The starting design is a 66-residue helical minibinder that lies with its first two helices against a DUF304 domain-containing protein from Thalassorhabdomicrobium marinisediminis.

Target: MDPIALFPDTGMLRRYAVAGLLCLCGAVLSWSIGNGSLWGAVVSGLTGLMLLGPVARVIWWPRASFAAGAQGFSVMGHGPTSWPSYSGAEVQRVHCGPVPVTAWIVVQVRSKGQVRRLHILPWRLSARADVMADRMNAYARYAQRAEDLAVAFSAPAAHDSVSDLDSALAARL

Starting binder: SEEEDEDKFHAALDELARLANSGLLSPFTTLFLIIAAGFFQEFDMYKYGAKFFHFFFYFYKKKRNN

This is the structural model for those sequences.
Amino acid sequence: MDPIALFPDTGMLRRYAVAGLLCLCGAVLSWSIGNGSLWGAVVSGLTGLMLLGPVARVIWWPRASFAAGAQGFSVMGHGPTSWPSYSGAEVQRVHCGPVPVTAWIVVQVRSKGQVRRLHILPWRLSARADVMADRMNAYARYAQRAEDLAVAFSAPAAHDSVSDLDSALAARL
Amino acid sequence: SEEEDEDKFHAALDELARLANSGLLSPFTTLFLIIAAGFFQEFDMYKYGAKFFHFFFYFYKKKRNN
């Protein structure tokens, strides 16, 4: 069973970086014009910095948005978590009237009898939100099925190397 | 606790999406809040992010009710 790691899409990160630079350029121009709006310059500059900061963070310290293997999964660095705790990934779409604005992923994870909703925001998406969510859910279904089969095969302990196999599996955890 | 602050932040994102999809927020306000949320999440500023959204939603609901 092959582990996977989904990293942020660099094309989308480039788009966010360009938007941030445009906001900063707009802030500088608004401040420089003399009769420009001070509030416009502050809002534009702050928006630009809030766009560029996360892009720099992702480039400087890349981490997987979703990492998964046979033993469990990790969402936005929250993990590793066992597969029975995985409840699903859904797409949260945001629109203003008929116009779609953005979409992101909400991962539902059971933790200590509660369902936690973990958000993967747009600059962390590896692909379109629906494509990424489908990949995450498909892997989860496969991993949960493989775990059920592994338990079934380990029930008859009549193998020559059962203890060696158990030690190897434990070491992998 | 940090886990409690993180849960409050994620709940605020759910509320943001709900308000935007209900047509109660302008597109510019929605984009600004989404961008701010991304900033808070990437730098693990869940306490400040949760407080920011709490005050925003409190004043927004107060203004709307008046």
């Amino acid at each position: 069973m092959d582990p996977i790691a989904l990293f942020p899409d660099t094309g989308m990160l480039r788009r966010y970086a360009v938007a941030g630079l445009l906001c900063l350029c707009g802030a500088v121009l608004s401040w420089s014009i003399g009769n420009g709006s001070l509030w416009g310059a502050v809002v534009s500059g702050l928006t630009g910095l809030m766009l560029l900061g996360p892009v720099a963070r992702v480039i400087w310290w890349p981490r997987a948005s979703f990492a998964a293997g046979a033993q469990g999964f990790s969402v936005m660095g929250h993990g590793p978590t066992s597969w029975p705790s995985y409840s699903g990934a859904e797409v949260q779409r945001v629109h203003c009237g008929p116009v779609p604005v953005t979409a992101w992923i909400v991962v539902q994870v059971r933790s200590k009898g509660q369902v936690r909703r973990l958000h993967i925001l747009p600059w962390r998406l590896s692909a379109r939100a629906d494509v990424m969510a489908d990949r995450m859910n498909a892997y989860a279904r496969y991993a949960q099925r493989a775990e059920d089969l592994a338990v079934a095969f380990s029930a008859p302990a009549a193998h020559d190397s059962v203890s060696d196999l158990d030690s190897a599996l434990a070491a992998r955890l | 606790s940090e886990e409690e602050d993180e849960d409050k932040f994620h709940a605020a994102l759910d509320e943001l999406a709900r308000l935007a999809n209900s047509g109660l927020l302008s597109p510019f306000t929605t984009l600004f809040l989404i961008i701010a949320a991304g900033f808070f999440q990437e730098f693990d500023m869940y306490k400040y992010g949760a407080k920011f959204f709490h005050f925003f939603f409190y004043f927004y609901k107060k203004k709307r009710n008046n």

Helix 1 runs along target strand residues Arg116 to His119, offering acidic side chains to the arginines. Helix 2 covers target Met50, Leu51 and Pro54 and reaches target Arg124. All structures and binding effects here come from prediction, not laboratory measurement. Residues belong to the binder unless labelled as the target's.

The first design combines p.Glu3Leu, p.Glu6Asp and p.Glu42Arg. Glu3 and Glu6 pair with target Arg116, and Glu42 with target Arg124. Predicted binding is reduced. These salt bridges vanish and Arg42 sits near target Arg124, so poorer charge matching is a likely cause.

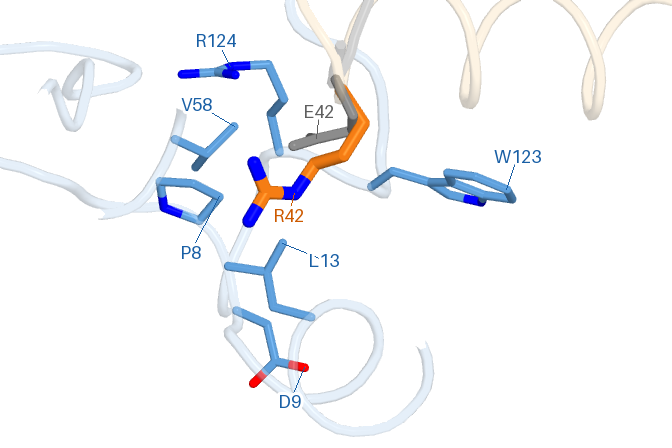
Close-up of p.Glu42Arg, with the old binder laid onto the new pose: old side chain gray, new orange, and target residues including Trp123 and Arg124 blue. In every panel, a dashed line is a polar contact in that particular model; the text goes by what most predictions agree on, which may be fewer bonds.

Next come p.Ala20Ser, p.Leu31Gln and p.Phe32Tyr. Ala20 grazes target Val94 and His95, Leu31 touches target Val101, and Phe32 rests on target Met50. This design outperforms the start in silico and becomes the parent sequence. Ser20 hydrogen-bonds to the target His95 backbone, and Tyr32 to target Thr47 while keeping its old contact. The added hydroxyls may outweigh the looser packing of Gln31.

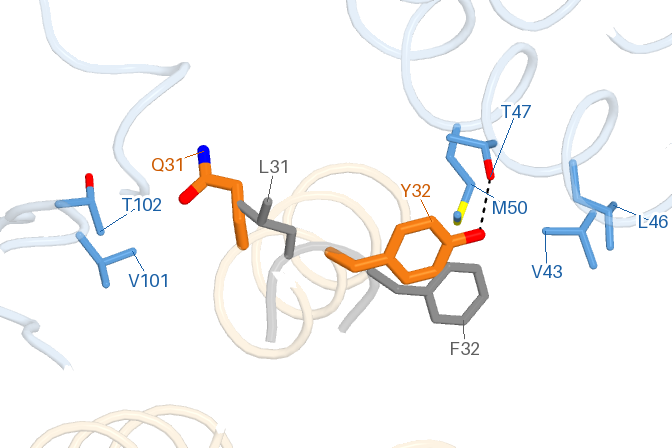
The p.Phe32Tyr and p.Leu31Gln sites, with target Thr47, Met50, Val101 and Thr102.

With p.Glu6Gln, p.Leu13Lys and p.Tyr46Gly, the edits reach Glu6, which engages target His78 and Arg116, Leu13 on target His119 and Leu121, and Tyr46 on target His78. Predicted binding is greatly reduced. Lys13 keeps its neighbours, but Gln6 and Gly46 lose their hold. Those losses, a charge beside a target leucine and a helix-weakening glycine could all contribute.

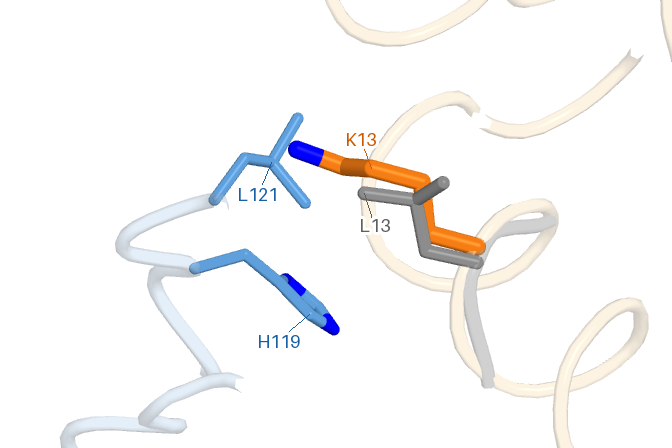
Target His119 and Leu121 around p.Leu13Lys.

Another design carries p.Asn21Leu, p.Ser22Glu and p.Phe53Leu. Only Asn21 has steady contacts, including hydrogen bonds to the target backbone at Arg93 and His95. Predicted binding is essentially unchanged, and the parent sequence stays. Leu21 retains the backbone-to-backbone bond with target His95, suggesting that the asparagine side chain is dispensable.

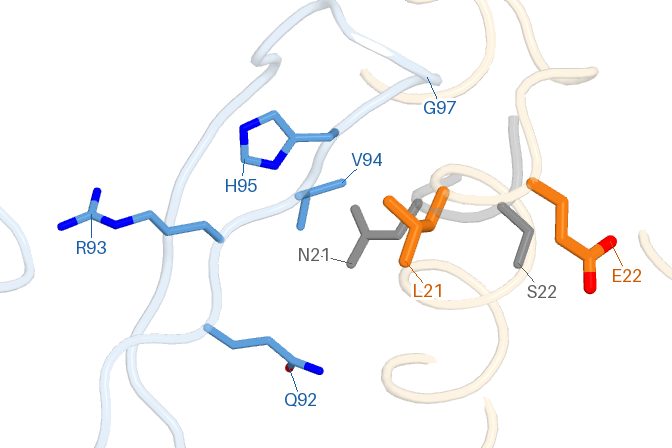
The p.Asn21Leu and p.Ser22Glu sites, with target Arg93, Val94 and His95.

Now take p.Leu13Tyr, p.Ser20Asn and p.Asp44Glu. Leu13 lies against target His119 and Leu121, Ser20 bonds to target His95, and Asp44 pairs with target Arg63. The design underperforms badly in silico. All those contacts survive, and Glu44 adds a salt bridge to target Arg57, so they do not explain the drop. Larger side chains may disturb the fit, as Ile34 and Phe39 each lose a proline contact.

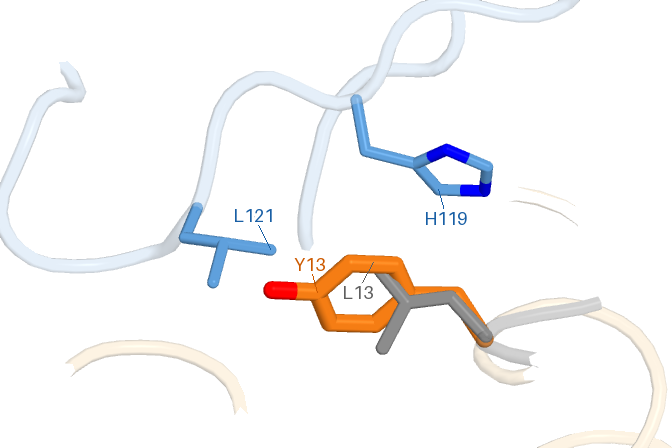
Target His119 and Leu121 around p.Leu13Tyr.

The edits p.Asp14Leu, p.Tyr32Leu and p.Gly38Val replace Asp14, which bonds to target Arg117 and His119, Tyr32 on target Thr47 and Met50, and Gly38, which skims target Pro54, Leu121 and Trp123. They are predicted to impair binding severely. Both leucines forfeit polar bonds, a plausible cost, while Val38 presses on the glycine's neighbours and may crowd them.

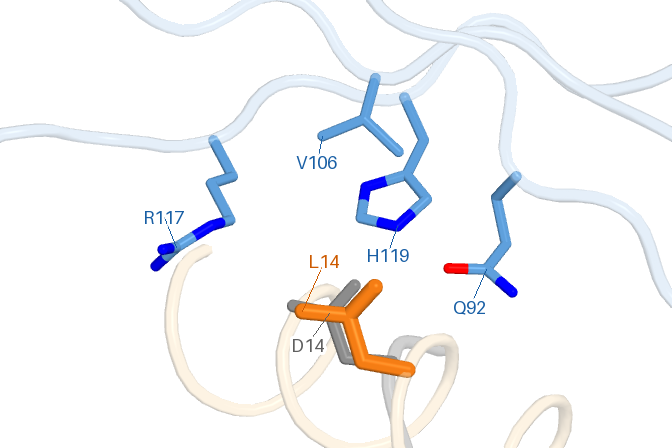
The p.Asp14Leu site, with target Arg117 and His119.

In the design with p.Glu6Ser, p.Ser26Met and p.Ala37Asn, the outgoing Glu6 bonds to target His78 and Arg116, while Ser26 and Ala37 brush target Cys96 and Leu121, respectively. Predicted binding is reduced. Met26 and Asn37 remain marginal contacts, whereas Ser6 loses both bonds, making it the likeliest contributor.

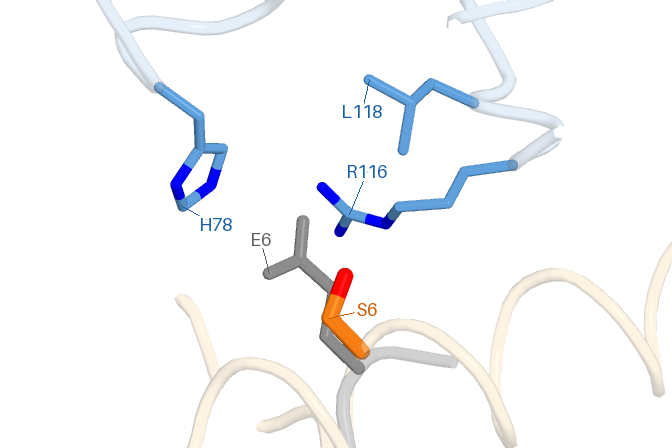
Target His78, Arg116 and Leu118 around p.Glu6Ser.

Then come p.Asp14Ser, p.Ala36Asp and p.Ala37Asp. Asp14 pairs with target Arg117, Ala36 touches target Met50, and Ala37 lies near target Leu121. The combination underperforms by a wide margin in silico and cannot be placed reliably on the target. Removing a salt bridge while putting charges against hydrophobic residues is a possible reason.

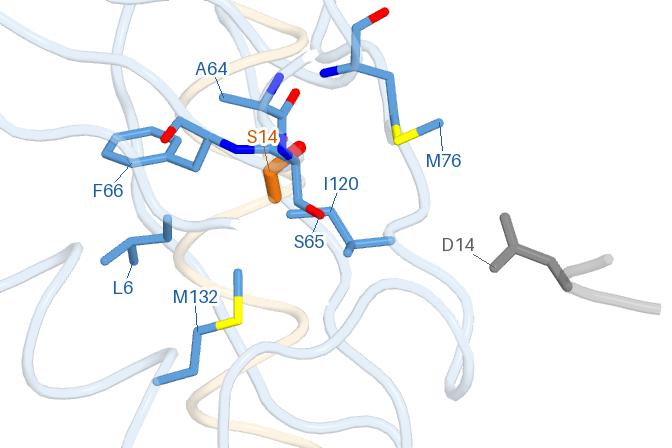
The p.Asp14Ser variant laid onto the earlier design's pose, with target Phe66, Met76 and Ile120.

The next design groups p.Asn21Leu, p.Phe53Leu and p.Tyr58Glu. Asn21 bonds to target Arg93 and His95, while the two helix 3 aromatics have no steady target contact. Predicted binding is improved, and all three edits enter the parent sequence. Leu21 keeps only the backbone bond, and no new contact explains the gain. The earlier Leu21/Leu53 design made no difference, so adding Glu58 or retaining Ser22 probably matters.

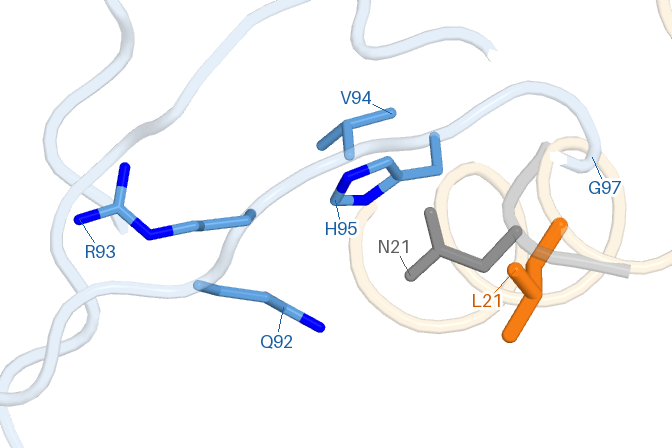
Target Arg93, Val94 and His95 around p.Asn21Leu.

Consider p.Asp7Glu, p.Thr30Val and p.Glu42Asp. Asp7 pairs with target Arg116 and Thr30 touches target Cys96. Glu42 lies against target Pro54, Arg57 and Trp123 while pairing with target Arg124. These edits are predicted to impair binding. Glu7 and Val30 preserve their contacts. Asp42 keeps the salt bridge and hydrogen-bonds to target Trp123 but loses the packing, suggesting that length matters alongside charge.

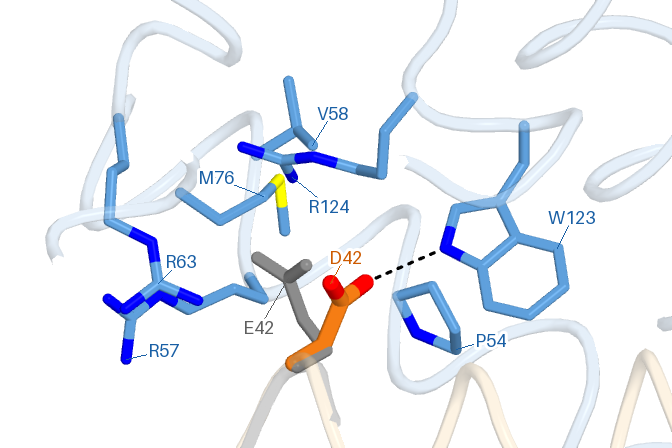
The p.Glu42Asp site, with target Pro54, Arg57, Trp123 and Arg124.

The set p.Ser20Asp, p.Leu21Asn and p.Glu42Lys alters both residues bonded to target His95 and the partner of target Arg124. Predicted binding is sharply reduced, with no dependable placement from which to read contacts. Lys42 may repel the nearby target arginines, though its effect is not isolated.

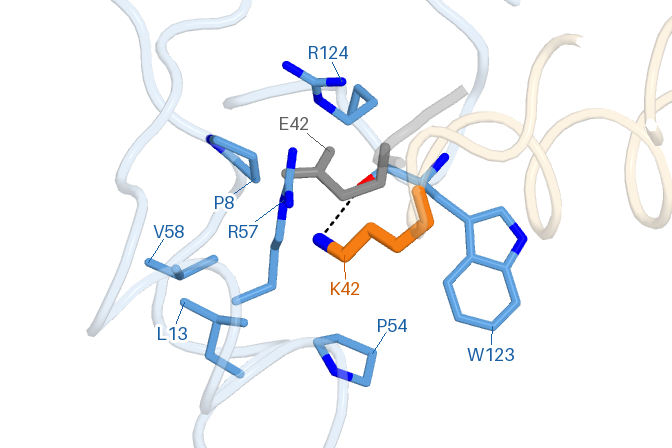
Target Arg57, Trp123 and Arg124 around p.Glu42Lys.

With p.Leu21Phe, p.Tyr32Trp and p.Phe39Tyr, the contacts involved are Leu21 to target His95, Tyr32 to target Thr47 and Met50, and Phe39 to target Met50 and Pro54. The design roughly matches the parent sequence in silico and is not kept. Phe21 holds the backbone bond, Trp32 still hydrogen-bonds to target Thr47, and Tyr39 adds target Gly53 to its contacts. The replacements seem to do the same jobs.

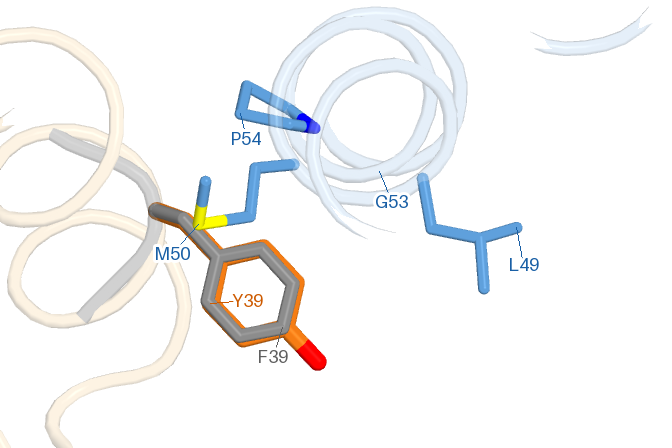
The p.Phe39Tyr site, with target Met50, Gly53 and Pro54.

Another combination is p.Asp7Glu, p.Tyr32Trp and p.Ala36Ser, at residues contacting target Arg116, Thr47 and Met50, respectively. Predicted binding is about unchanged, so the parent sequence stands. Each replacement keeps that partner, which probably explains the tolerance, although Glu3 lets go of target Arg116.

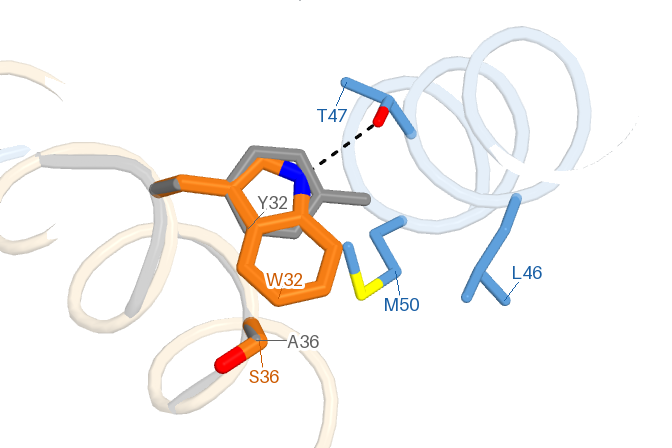
Target Leu46, Thr47 and Met50 around p.Tyr32Trp and p.Ala36Ser.

Along helix 2, p.Ile35Leu, p.Phe39Tyr and p.Glu42Phe replace Ile35 on target Leu51, Phe39 on target Met50 and Pro54, and the acid paired with target Arg124. The result underperforms heavily in silico. Leu35 shifts to target Tyr16 and Trp123, Tyr39 keeps its contacts, and Phe42 packs broadly. That packing apparently cannot offset the lost salt bridge, the shift at position 35, or both.

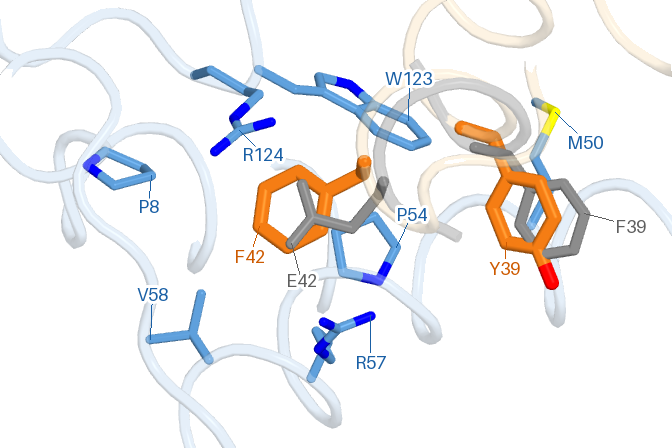
The p.Glu42Phe and p.Phe39Tyr sites, with target Met50, Pro54, Trp123 and Arg124.

Next are p.His10Val, p.Ser20Ile and p.Ser26Leu. His10 lies along target Arg117 to His119 and hydrogen-bonds to the latter, Ser20 bonds to target His95, and Ser26 grazes target Cys96. Predicted binding is much reduced. Val10 hardly reaches the strand, Ile20 rests on target Val94, and Leu26 has no steady contact. The missing hydrogen bonds, which aliphatic side chains cannot supply, are the likely cost.

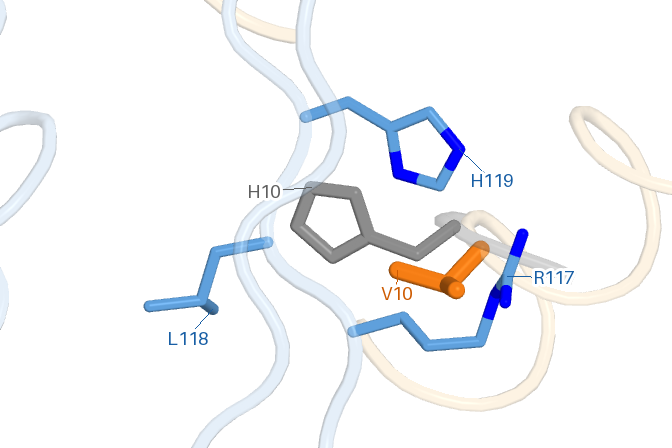
Target Arg117, Leu118 and His119 around p.His10Val.

The edits p.Leu25Met, p.Ile35Ala and p.Ala37Asn change Ile35 on target Leu51, plus light contacts from Leu25 to target Cys96 and Ala37 to target Leu121. They are predicted to impair binding greatly. Met25 and Asn37 remain peripheral, Ala35 only skims the surface, and Ala36 leaves target Met50. Lost hydrophobic bulk is a plausible cause, though asparagine may also weaken helix 2.

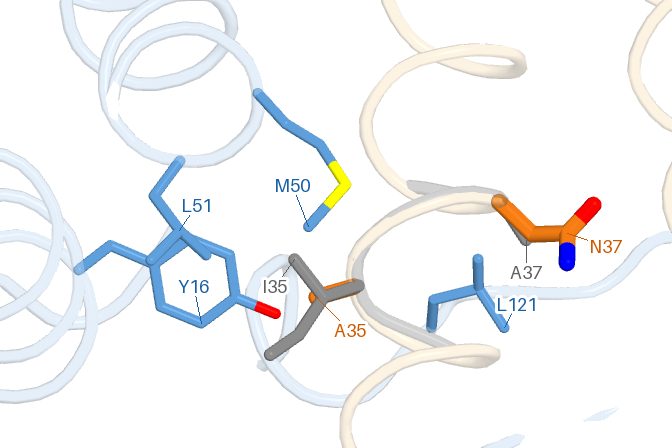
The p.Ile35Ala and p.Ala37Asn sites, with target Tyr16, Met50, Leu51 and Leu121.

The best design overall carries p.Ala20Ser, p.Asn21Leu, p.Leu31Gln, p.Phe32Tyr, p.Phe53Leu and p.Tyr58Glu. It far outperforms the start in silico, with a confidently predicted interface.

Final binder: SEEEDEDKFHAALDELARLSLSGLLSPFTTQYLIIAAGFFQEFDMYKYGAKFLHFFFEFYKKKRNN

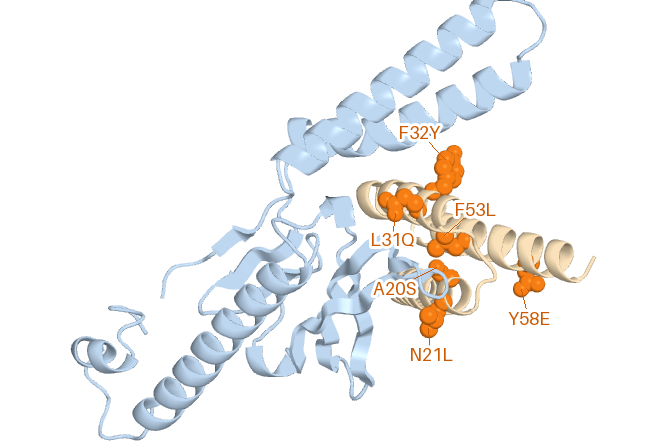
The whole final complex, with the target pale blue, the binder pale orange and side chains that differ from the start as orange spheres.

Since every edit came in a group, single-position preferences are inferences. The predictions favor acids facing the target's arginines: Glu3, Glu6 and Asp7 or Glu7 at target Arg116, Asp14 at target Arg117, and especially Glu42 at target Arg124. They also favor hydrogen bonds from His10 and Ser20 to the target's strands, and an aromatic hydrogen-bond donor, tyrosine or tryptophan, at position 32.

For the hydrophobic surface, they favor Leu13, Ile35, an aromatic at 39 and small residues at 36 to 38, while position 21 bonds through its backbone and tolerates variety. Changes to avoid, on these predictions, are a positive, shorter or aromatic side chain at 42, aliphatic replacements at 10, 14 or 20, and charges at 13, 36 or 37.